Nanobody variants against a CENP-V/GFA domain-containing protein

Target, a CENP-V/GFA domain-containing protein from leotiomyceta: MVDLTRRGICMCQGVVYEVEGKPEKTMACYCKHCKLNAGGAFQIVASFNKEQVKVVSGENLIGTWTLKDTTTGNDKHKRFCTRCGCTLWTVPMMFGGDKFMVRTSLLENGLEDYKPEGEIFTAGRPAYIEAIRGI

Starting nanobody: QVQLVESGGGMVQPGGSLRLSCAASGFTVIKYVMSWVRRAPGKGPEWVSVIYENTDMTQYADSVEGRFTISRDNAKNTLYLQMNSLKPEDTALYYCARHDDFFWDHYRIYWGQGTQVTVSS

Predicted complex (target, then binder):
Amino acid sequence: MVDLTRRGICMCQGVVYEVEGKPEKTMACYCKHCKLNAGGAFQIVASFNKEQVKVVSGENLIGTWTLKDTTTGNDKHKRFCTRCGCTLWTVPMMFGGDKFMVRTSLLENGLEDYKPEGEIFTAGRPAYIEAIRGI
Amino acid sequence: QVQLVESGGGMVQPGGSLRLSCAASGFTVIKYVMSWVRRAPGKGPEWVSVIYENTDMTQYADSVEGRFTISRDNAKNTLYLQMNSLKPEDTALYYCARHDDFFWDHYRIYWGQGTQVTVSS
Repeated sequence: MVDLTRRGICMCQGVVYEVEGKPEKTMACYCKHCKLNAGGAFQIVASFNKEQVKVVSGENLIGTWTLKDTTTGNDKHKRFCTRCGCTLWTVPMMFGGDKFMVRTSLLENGLEDYKPEGEIFTAGRPAYIEAIRGI
Repeated sequence: QVQLVESGGGMVQPGGSLRLSCAASGFTVIKYVMSWVRRAPGKGPEWVSVIYENTDMTQYADSVEGRFTISRDNAKNTLYLQMNSLKPEDTALYYCARHDDFFWDHYRIYWGQGTQVTVSS
């Protein structure tokens, strides 16, 4: 089998979605917004094309919060479960809305199967956190 | 002070090649997320490519993948964009950018003045 379909859920399980195939990149990100979204030192995100991501159920539970970027003219849409608050993915409009930055922690066995290939914005890594081993 | 100076633009025919340069001063290029962004006439900014700090990890817009290559020369503190198989739709003012935080966030981005690329038959 060339492609693998993987199920993702929010915390309350009201939103169920699937990702198909492999992401373009998987990264550990230490930027300010990723830390705020994760409530931790970093967030692991996988970039998928929008056609690789399908909402299976719970579309009516998905909200959007838009970060306006007047400096570059490119907004970023945060998609989240309105029932439990869980962030599902972000959509940076810099890519024309065609790429979804999917949180791997919500994917079935996602942290193990979608290992980060690198770290970005590492100036934001707290001094007490070591770099991720092996990348 | 942080400065970015783009060069290497010009007029080319479709199918041609150009290499853009971005000379950086006031900071070390390898320590920052660096990108190329373009602005076609009458359009908003469109990111082209990004190279991440301390690695050779890169990403490209779908419209340029396979044709453009972002790179840097750490000894010259310079960012490059090799553009091959150029098309009329690549016509734009090309900027290099330094990102202090999130690549696609409005946090802090430093820009050069841009270099014009014109592709016409």

The site on the target combines nonpolar side chains, including Met27, Met94, Phe95, Ile120 and Phe121, with a polar loop running from Asp69 to Asn74. In the starting binder, CDR1 touches target Phe121, CDR2 lies against target Lys25, Met27 and Ile120, and CDR3 reaches target Cys31, Asp69, Lys76 and Met94. The framework also takes part, with binder Trp47 resting against target Met94 and Phe95.

All structures and outcomes here are computed predictions about the interface, not measurements. Residues are numbered sequentially along each chain, without an antibody numbering scheme. Each trial is compared with the parent, the best design up to that point.

1. If the binder carries Met57 to Trp in CDR2, does its binding get stronger? Prediction: Yes, it gets stronger. Met57 lies against target Lys25, Met27 and Gly118. Trp keeps the first two contacts and adds a hydrogen bond to target Glu24. The pose shifts, so that binder Glu65 no longer sits near the like charge of that glutamate. The broad ring, its hydrogen bond and the reduced repulsion may all contribute. Trp57 is carried forward.

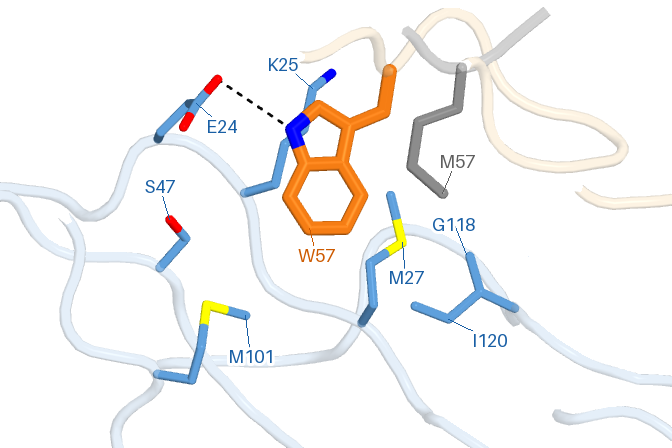
Met57 to Trp, with the old side chain in gray, the new one in orange and target residues, including Glu24, Lys25 and Met27, in blue. In every panel, a dashed line is a polar contact in that particular model; the text counts only contacts that most of the models share.

2. Is the effect of Asp105 to Glu in CDR3 on affinity enhancing, neutral or detrimental? Prediction: Neutral. Asp105 has no lasting contact with the target, and the longer Glu only grazes target Asp69 and Thr71. The same charge with a little more reach seems to matter little at the edge of the interface. The parent stays.

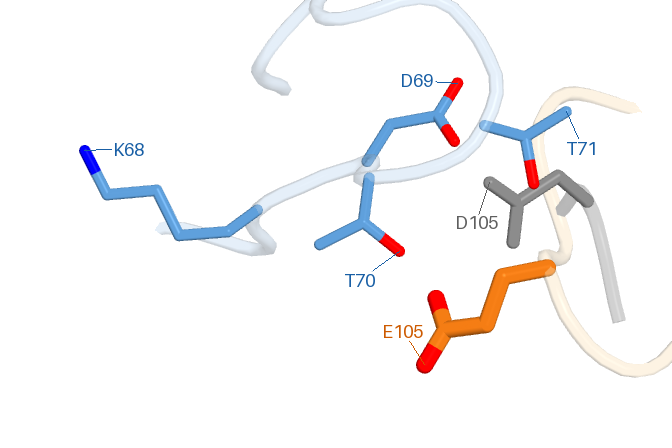
Asp105 to Glu, shown with target Lys68, Asp69, Thr70 and Thr71.

3. Is Phe102 to Gly in CDR3 bad news for binding? Prediction: No, binding rises by a large margin. Phe102 touches target Cys31, Lys76, Met94 and Phe121, whereas Gly only brushes Cys31 and Phe121. However, binder Trp104 now meets target Lys76 and hydrogen bonds to the backbone of target Asn74, and binder Pro45 reaches target Thr72. Glycine may give the loop the room or backbone freedom to seat its neighbors better. Gly102 joins Trp57 in the parent.

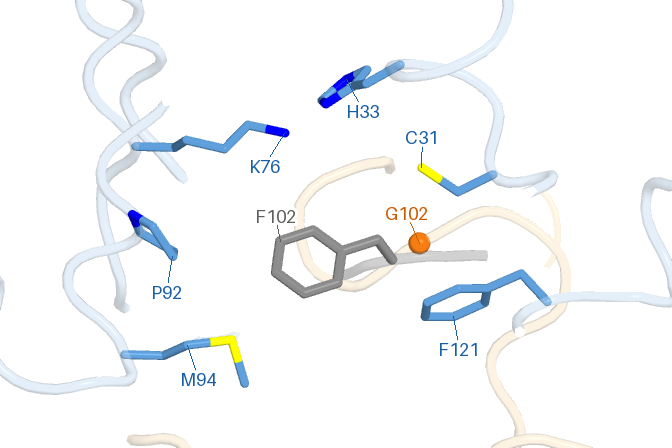
Phe102 to Gly, shown with target residues including Cys31, Lys76, Met94 and Phe121.

4. After Lys31 to Asp in CDR1, does the binder hold the target more or less tightly? Prediction: Apparently neither; binding looks unchanged. Both side chains make only glancing contact with target Thr122. The position probably lies too far out for even a charge reversal to register, and the parent keeps Lys31.

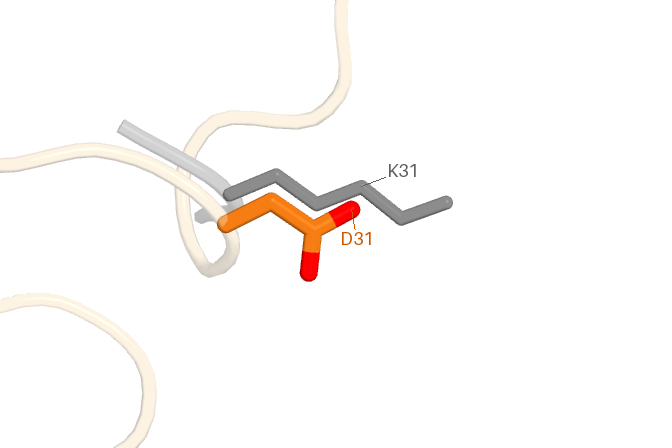
Lys31 to Asp, with no target residue near enough to be drawn.

5. Does the variant with Phe103 to Gly in CDR3 bind better or worse than the parent? Prediction: Worse than the parent. The Phe ring sits against target Met94 and Phe121, while Gly scarcely reaches target Cys31 and Phe121. Nearby, binder Trp104 gains target Phe121 and loses Leu67, and binder Asp105 forms a hydrogen bond to target His33. These adjustments apparently cannot replace the ring's nonpolar packing, so Phe103 stays.

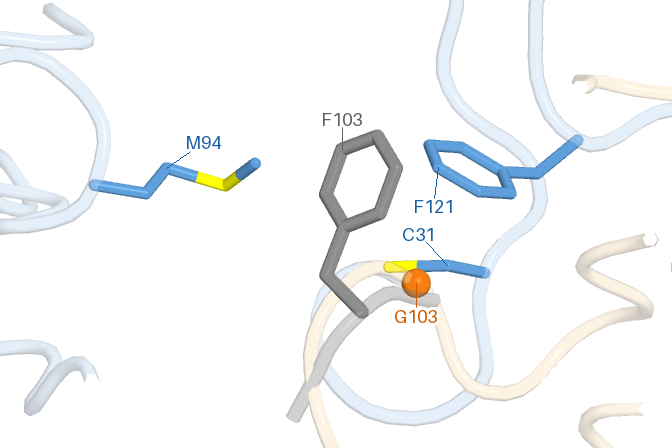
Phe103 to Gly, shown with target Cys31, Met94 and Phe121.

6. Is it true that Phe103 to Tyr impairs recognition of the target? Prediction: Not true; recognition stays steady. Tyr preserves the ring contacts with target Met94 and Phe121, touches target Thr72 and uses its backbone to hydrogen bond to target Thr71. Meanwhile, binder Pro45 loses target Thr72, and binder Trp104 loses its bond to target Asn74. Taken with the glycine result, this suggests that the aromatic ring is what counts at 103. The parent is unchanged.

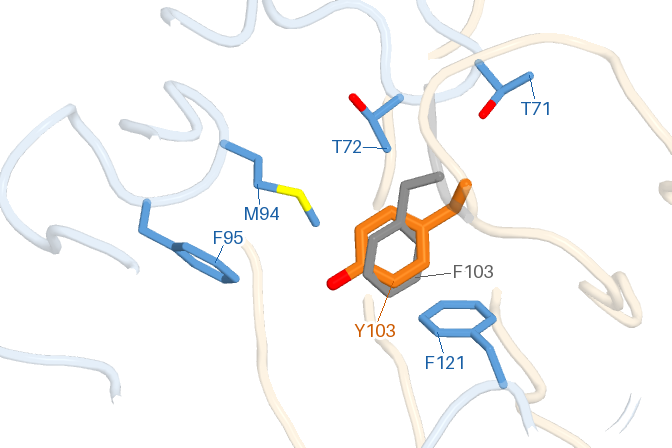
Phe103 to Tyr, shown with target Thr71, Thr72, Met94, Phe95 and Phe121.

7. If the binder carries Trp57 to Leu, does its binding get stronger? Prediction: No, it weakens instead. In this parent, Trp57 spans target Lys25, Met27 and Ile120, but Leu reaches only Met27. Binder Glu65 also comes close to target Glu24 again, as it does with Met57. Both aliphatic residues rank below Trp, which suggests that nonpolar character alone is not enough and a broad ring helps. Trp57 is retained.

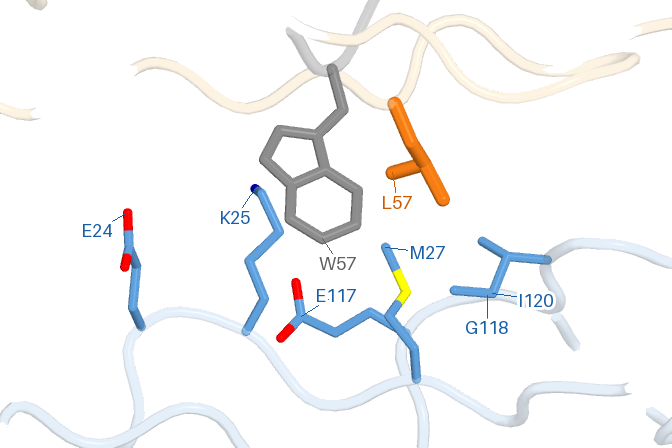
Trp57 to Leu, shown with target residues including Glu24, Lys25, Met27 and Ile120.

8. Is the effect of Trp104 to His in CDR3 on affinity enhancing, neutral or detrimental? Prediction: Neutral. Trp104 contacts target Leu67, Asp69, Lys76, Pro92 and Met94 and hydrogen bonds to the backbone of target Asn74. His keeps Leu67, Lys76 and that bond, gives up Pro92 and Met94, and forms a hydrogen bond to Asp69. The polar gain plausibly offsets the smaller nonpolar surface. The parent keeps Trp104.

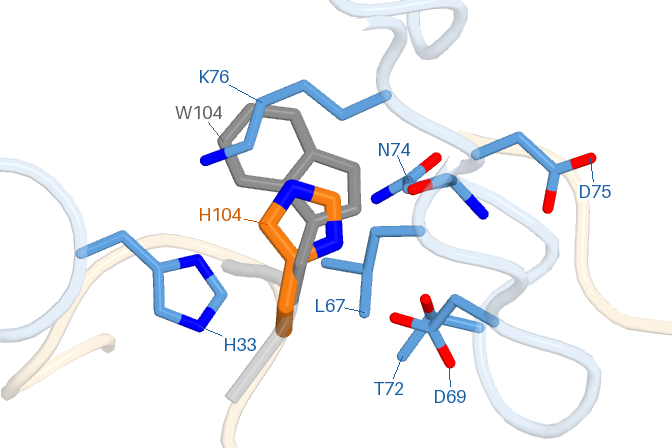
Trp104 to His, shown with target residues including Leu67, Asp69, Asn74 and Lys76.

9. Is Ile109 to Phe in CDR3 bad news for binding? Prediction: Yes, binding suffers. Ile109 leans on target Thr71, while Phe finds no consistent partner on the target. The lost contact need not be the cause, since a bulky ring could also be awkward to accommodate in this part of the loop. The mutation is dropped.

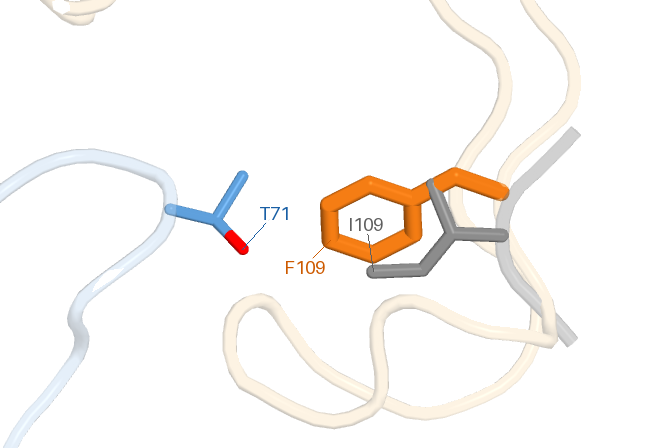
Ile109 to Phe, shown with target Thr71.

10. After Trp104 to Tyr, does the binder hold the target more or less tightly? Prediction: Neither, it seems; binding looks the same. Tyr retains target Leu67, Asp69 and Lys76 and adds His33, but loses Pro92, Met94 and the hydrogen bond to Asn74. Trp, His and Tyr all reach target Leu67 and Lys76, so a flat ring against that pair may be sufficient. Trp104 remains.

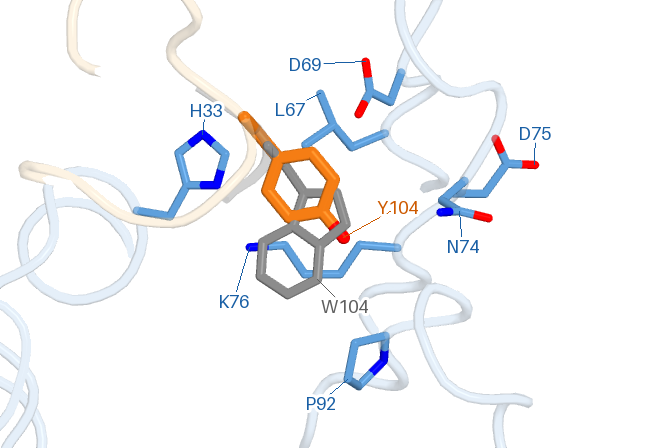
Trp104 to Tyr, shown with target residues including His33, Leu67, Asp69 and Lys76.

11. Does the variant with Ile109 to Ser bind better or worse than the parent? Prediction: Better than the parent. Ser gives up the contact with target Thr71 without settling on another, and binder Trp104 loses its hydrogen bond to target Asn74. The contacts do not explain the gain. Since Ser ranks above Ile and Phe below it, a small or polar side chain may suit the loop here. Ser109 is carried forward with Trp57 and Gly102.

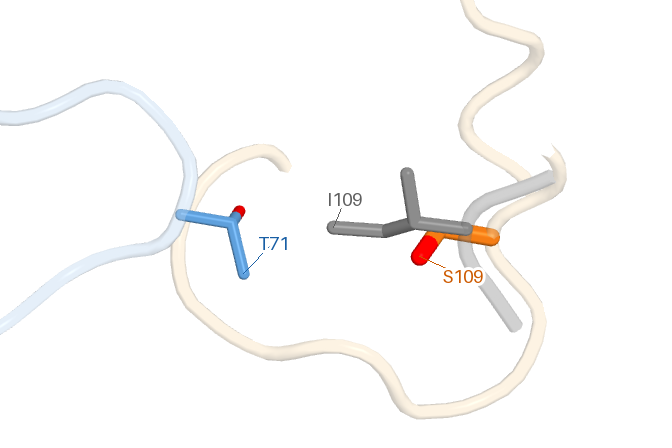
Ile109 to Ser, shown with target Thr71.

12. Is it true that Gly102 to Ser impairs recognition of the target? Prediction: True, recognition is impaired. Gly lightly touches target Cys31 and Phe121, and Ser does no more with target His33 and Phe121. Next door, binder Phe103 loses the backbone hydrogen bonds that it makes to target Thr71 and Thr72 in this parent. Even a small side chain at 102 appears to disturb the path of the loop. Gly102 stays.

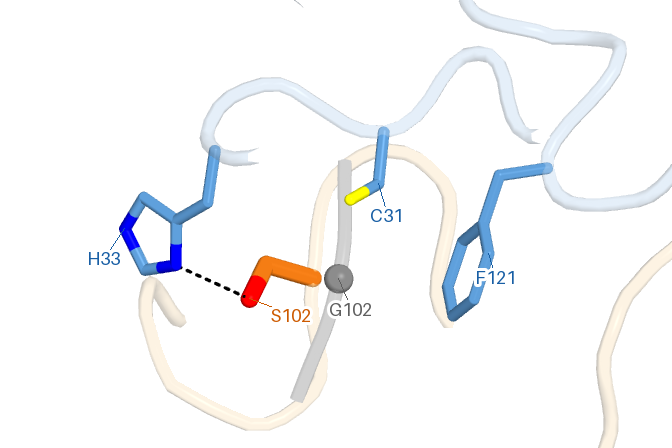
Gly102 to Ser, shown with target Cys31, His33 and Phe121.

13. If the binder carries Gly102 to Arg, does its binding get stronger? Prediction: No, it weakens greatly. Arg makes fuller contact than Gly with target Cys31 and Phe121, but the pose shifts. Binder Phe103 loses its backbone bonds to target Thr71 and Thr72, and binder Trp47 loses its own to Thr72. New hydrogen bonds, from binder Trp57 to target Glu24 and from binder Asp101 to target Lys32, apparently fail to compensate. The parent is kept.

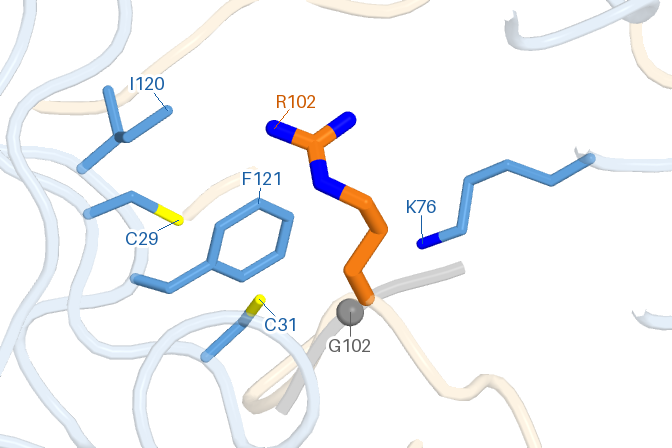
Gly102 to Arg, shown with target Cys29, Cys31, Lys76, Ile120 and Phe121.

14. Is the effect of Gly102 to Trp on affinity enhancing, neutral or detrimental? Prediction: Detrimental. Trp extends to target Pro92 and Met94, which Gly does not touch. However, binder Trp47 loses its backbone bond to target Thr72, and binder Pro45 and Tyr32 part from target Thr71 and Ala123, respectively. Phe, Ser, Arg and Trp all rank below Gly, and the penalty does not simply follow size, so backbone freedom may matter as well as space. Gly102 is retained.

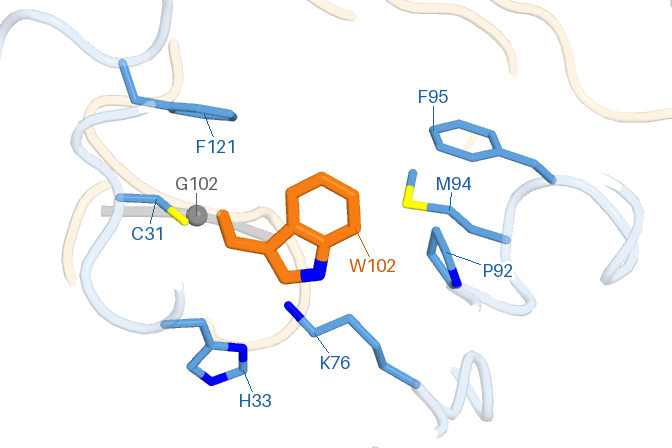
Gly102 to Trp, shown with target residues including Cys31, Pro92, Met94 and Phe121.

15. Is Val33 to Phe in CDR1 bad news for binding? Prediction: Yes, binding suffers badly. Both side chains rest against target Phe121. With Phe, however, binder Trp47 trades its backbone bond with target Thr72 for a hydrogen bond to the backbone of target Met94, and binder Phe103 loses its bonds to target Thr71 and Thr72. The larger side chain may wedge the binder away from that loop. Val33 stays.

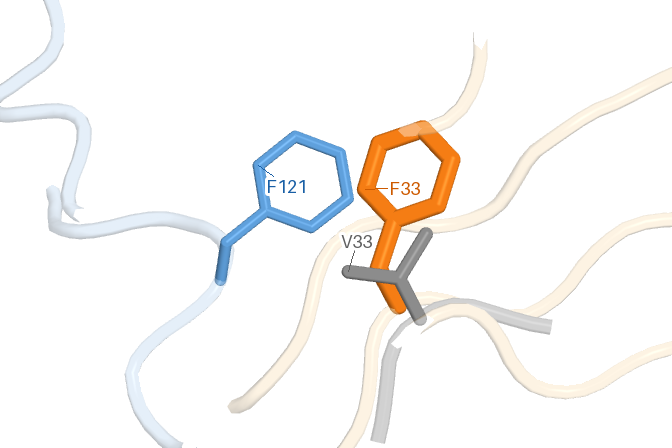
Val33 to Phe, shown with target Phe121.

16. After Tyr32 to Ile in CDR1, does the binder hold the target more or less tightly? Prediction: Less tightly, it seems. Tyr32 lies against target Ala123, whereas Ile makes no stable contact. Binder Asp100 also loses Ala123, binder Pro45 leaves target Thr71, and binder Trp47 loses its backbone bond to target Thr72. Gains elsewhere, such as binder Val50 against target Phe95, do not appear to make up for this. The ring may help steady this edge of the interface, and Tyr32 is kept.

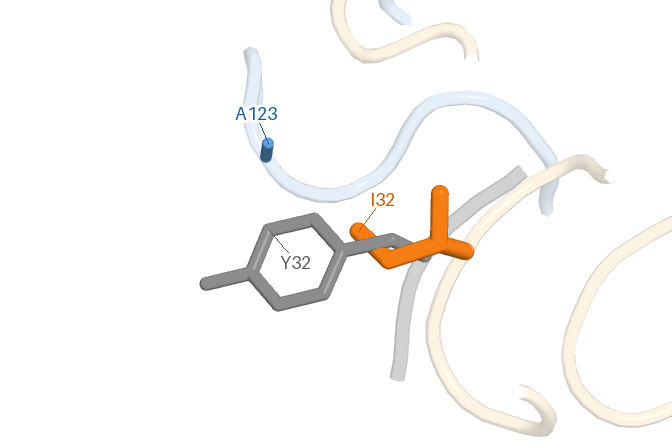
Tyr32 to Ile, shown with target Ala123.

The best design of the series combines Met57 to Trp, Phe102 to Gly and Ile109 to Ser. It is predicted to bind far better than the starting nanobody, and its interface is modelled with confidence.

Final nanobody: QVQLVESGGGMVQPGGSLRLSCAASGFTVIKYVMSWVRRAPGKGPEWVSVIYENTDWTQYADSVEGRFTISRDNAKNTLYLQMNSLKPEDTALYYCARHDDGFWDHYRSYWGQGTQVTVSS

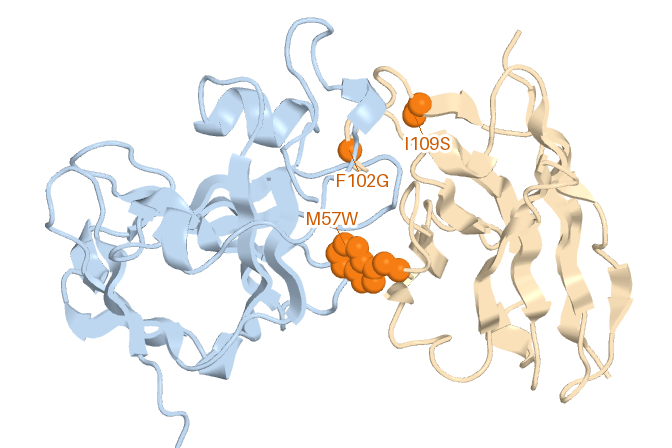
The whole final complex, with the target in pale blue, the binder in pale orange and the side chains that differ from the start as orange spheres.

For this target, the predictions favor aromatic rings at particular binder positions. Trp57 covers target Lys25 and Met27, Phe or Tyr at 103 covers target Met94 and Phe121, and Tyr32 meets target Ala123. At 104, Trp, His and Tyr serve about equally against target Leu67 and Lys76. The modelled interface also draws on binder Pro45, Trp47, Tyr52 and Glu53, although no trial tests them.

Elsewhere, the predictions favor compact residues: Gly at 102, Val over Phe at 33, and Ser over Ile or Phe at 109. The mutations tried at the peripheral binder positions 31 and 105 make little computed difference. The changes to avoid are removing the ring at 32, 57 or 103, adding bulk at 33 or 109, and replacing Gly102. An extra side-chain contact is generally predicted to be a poor trade when it costs the binder its backbone hydrogen bonds to target Thr71 and Thr72.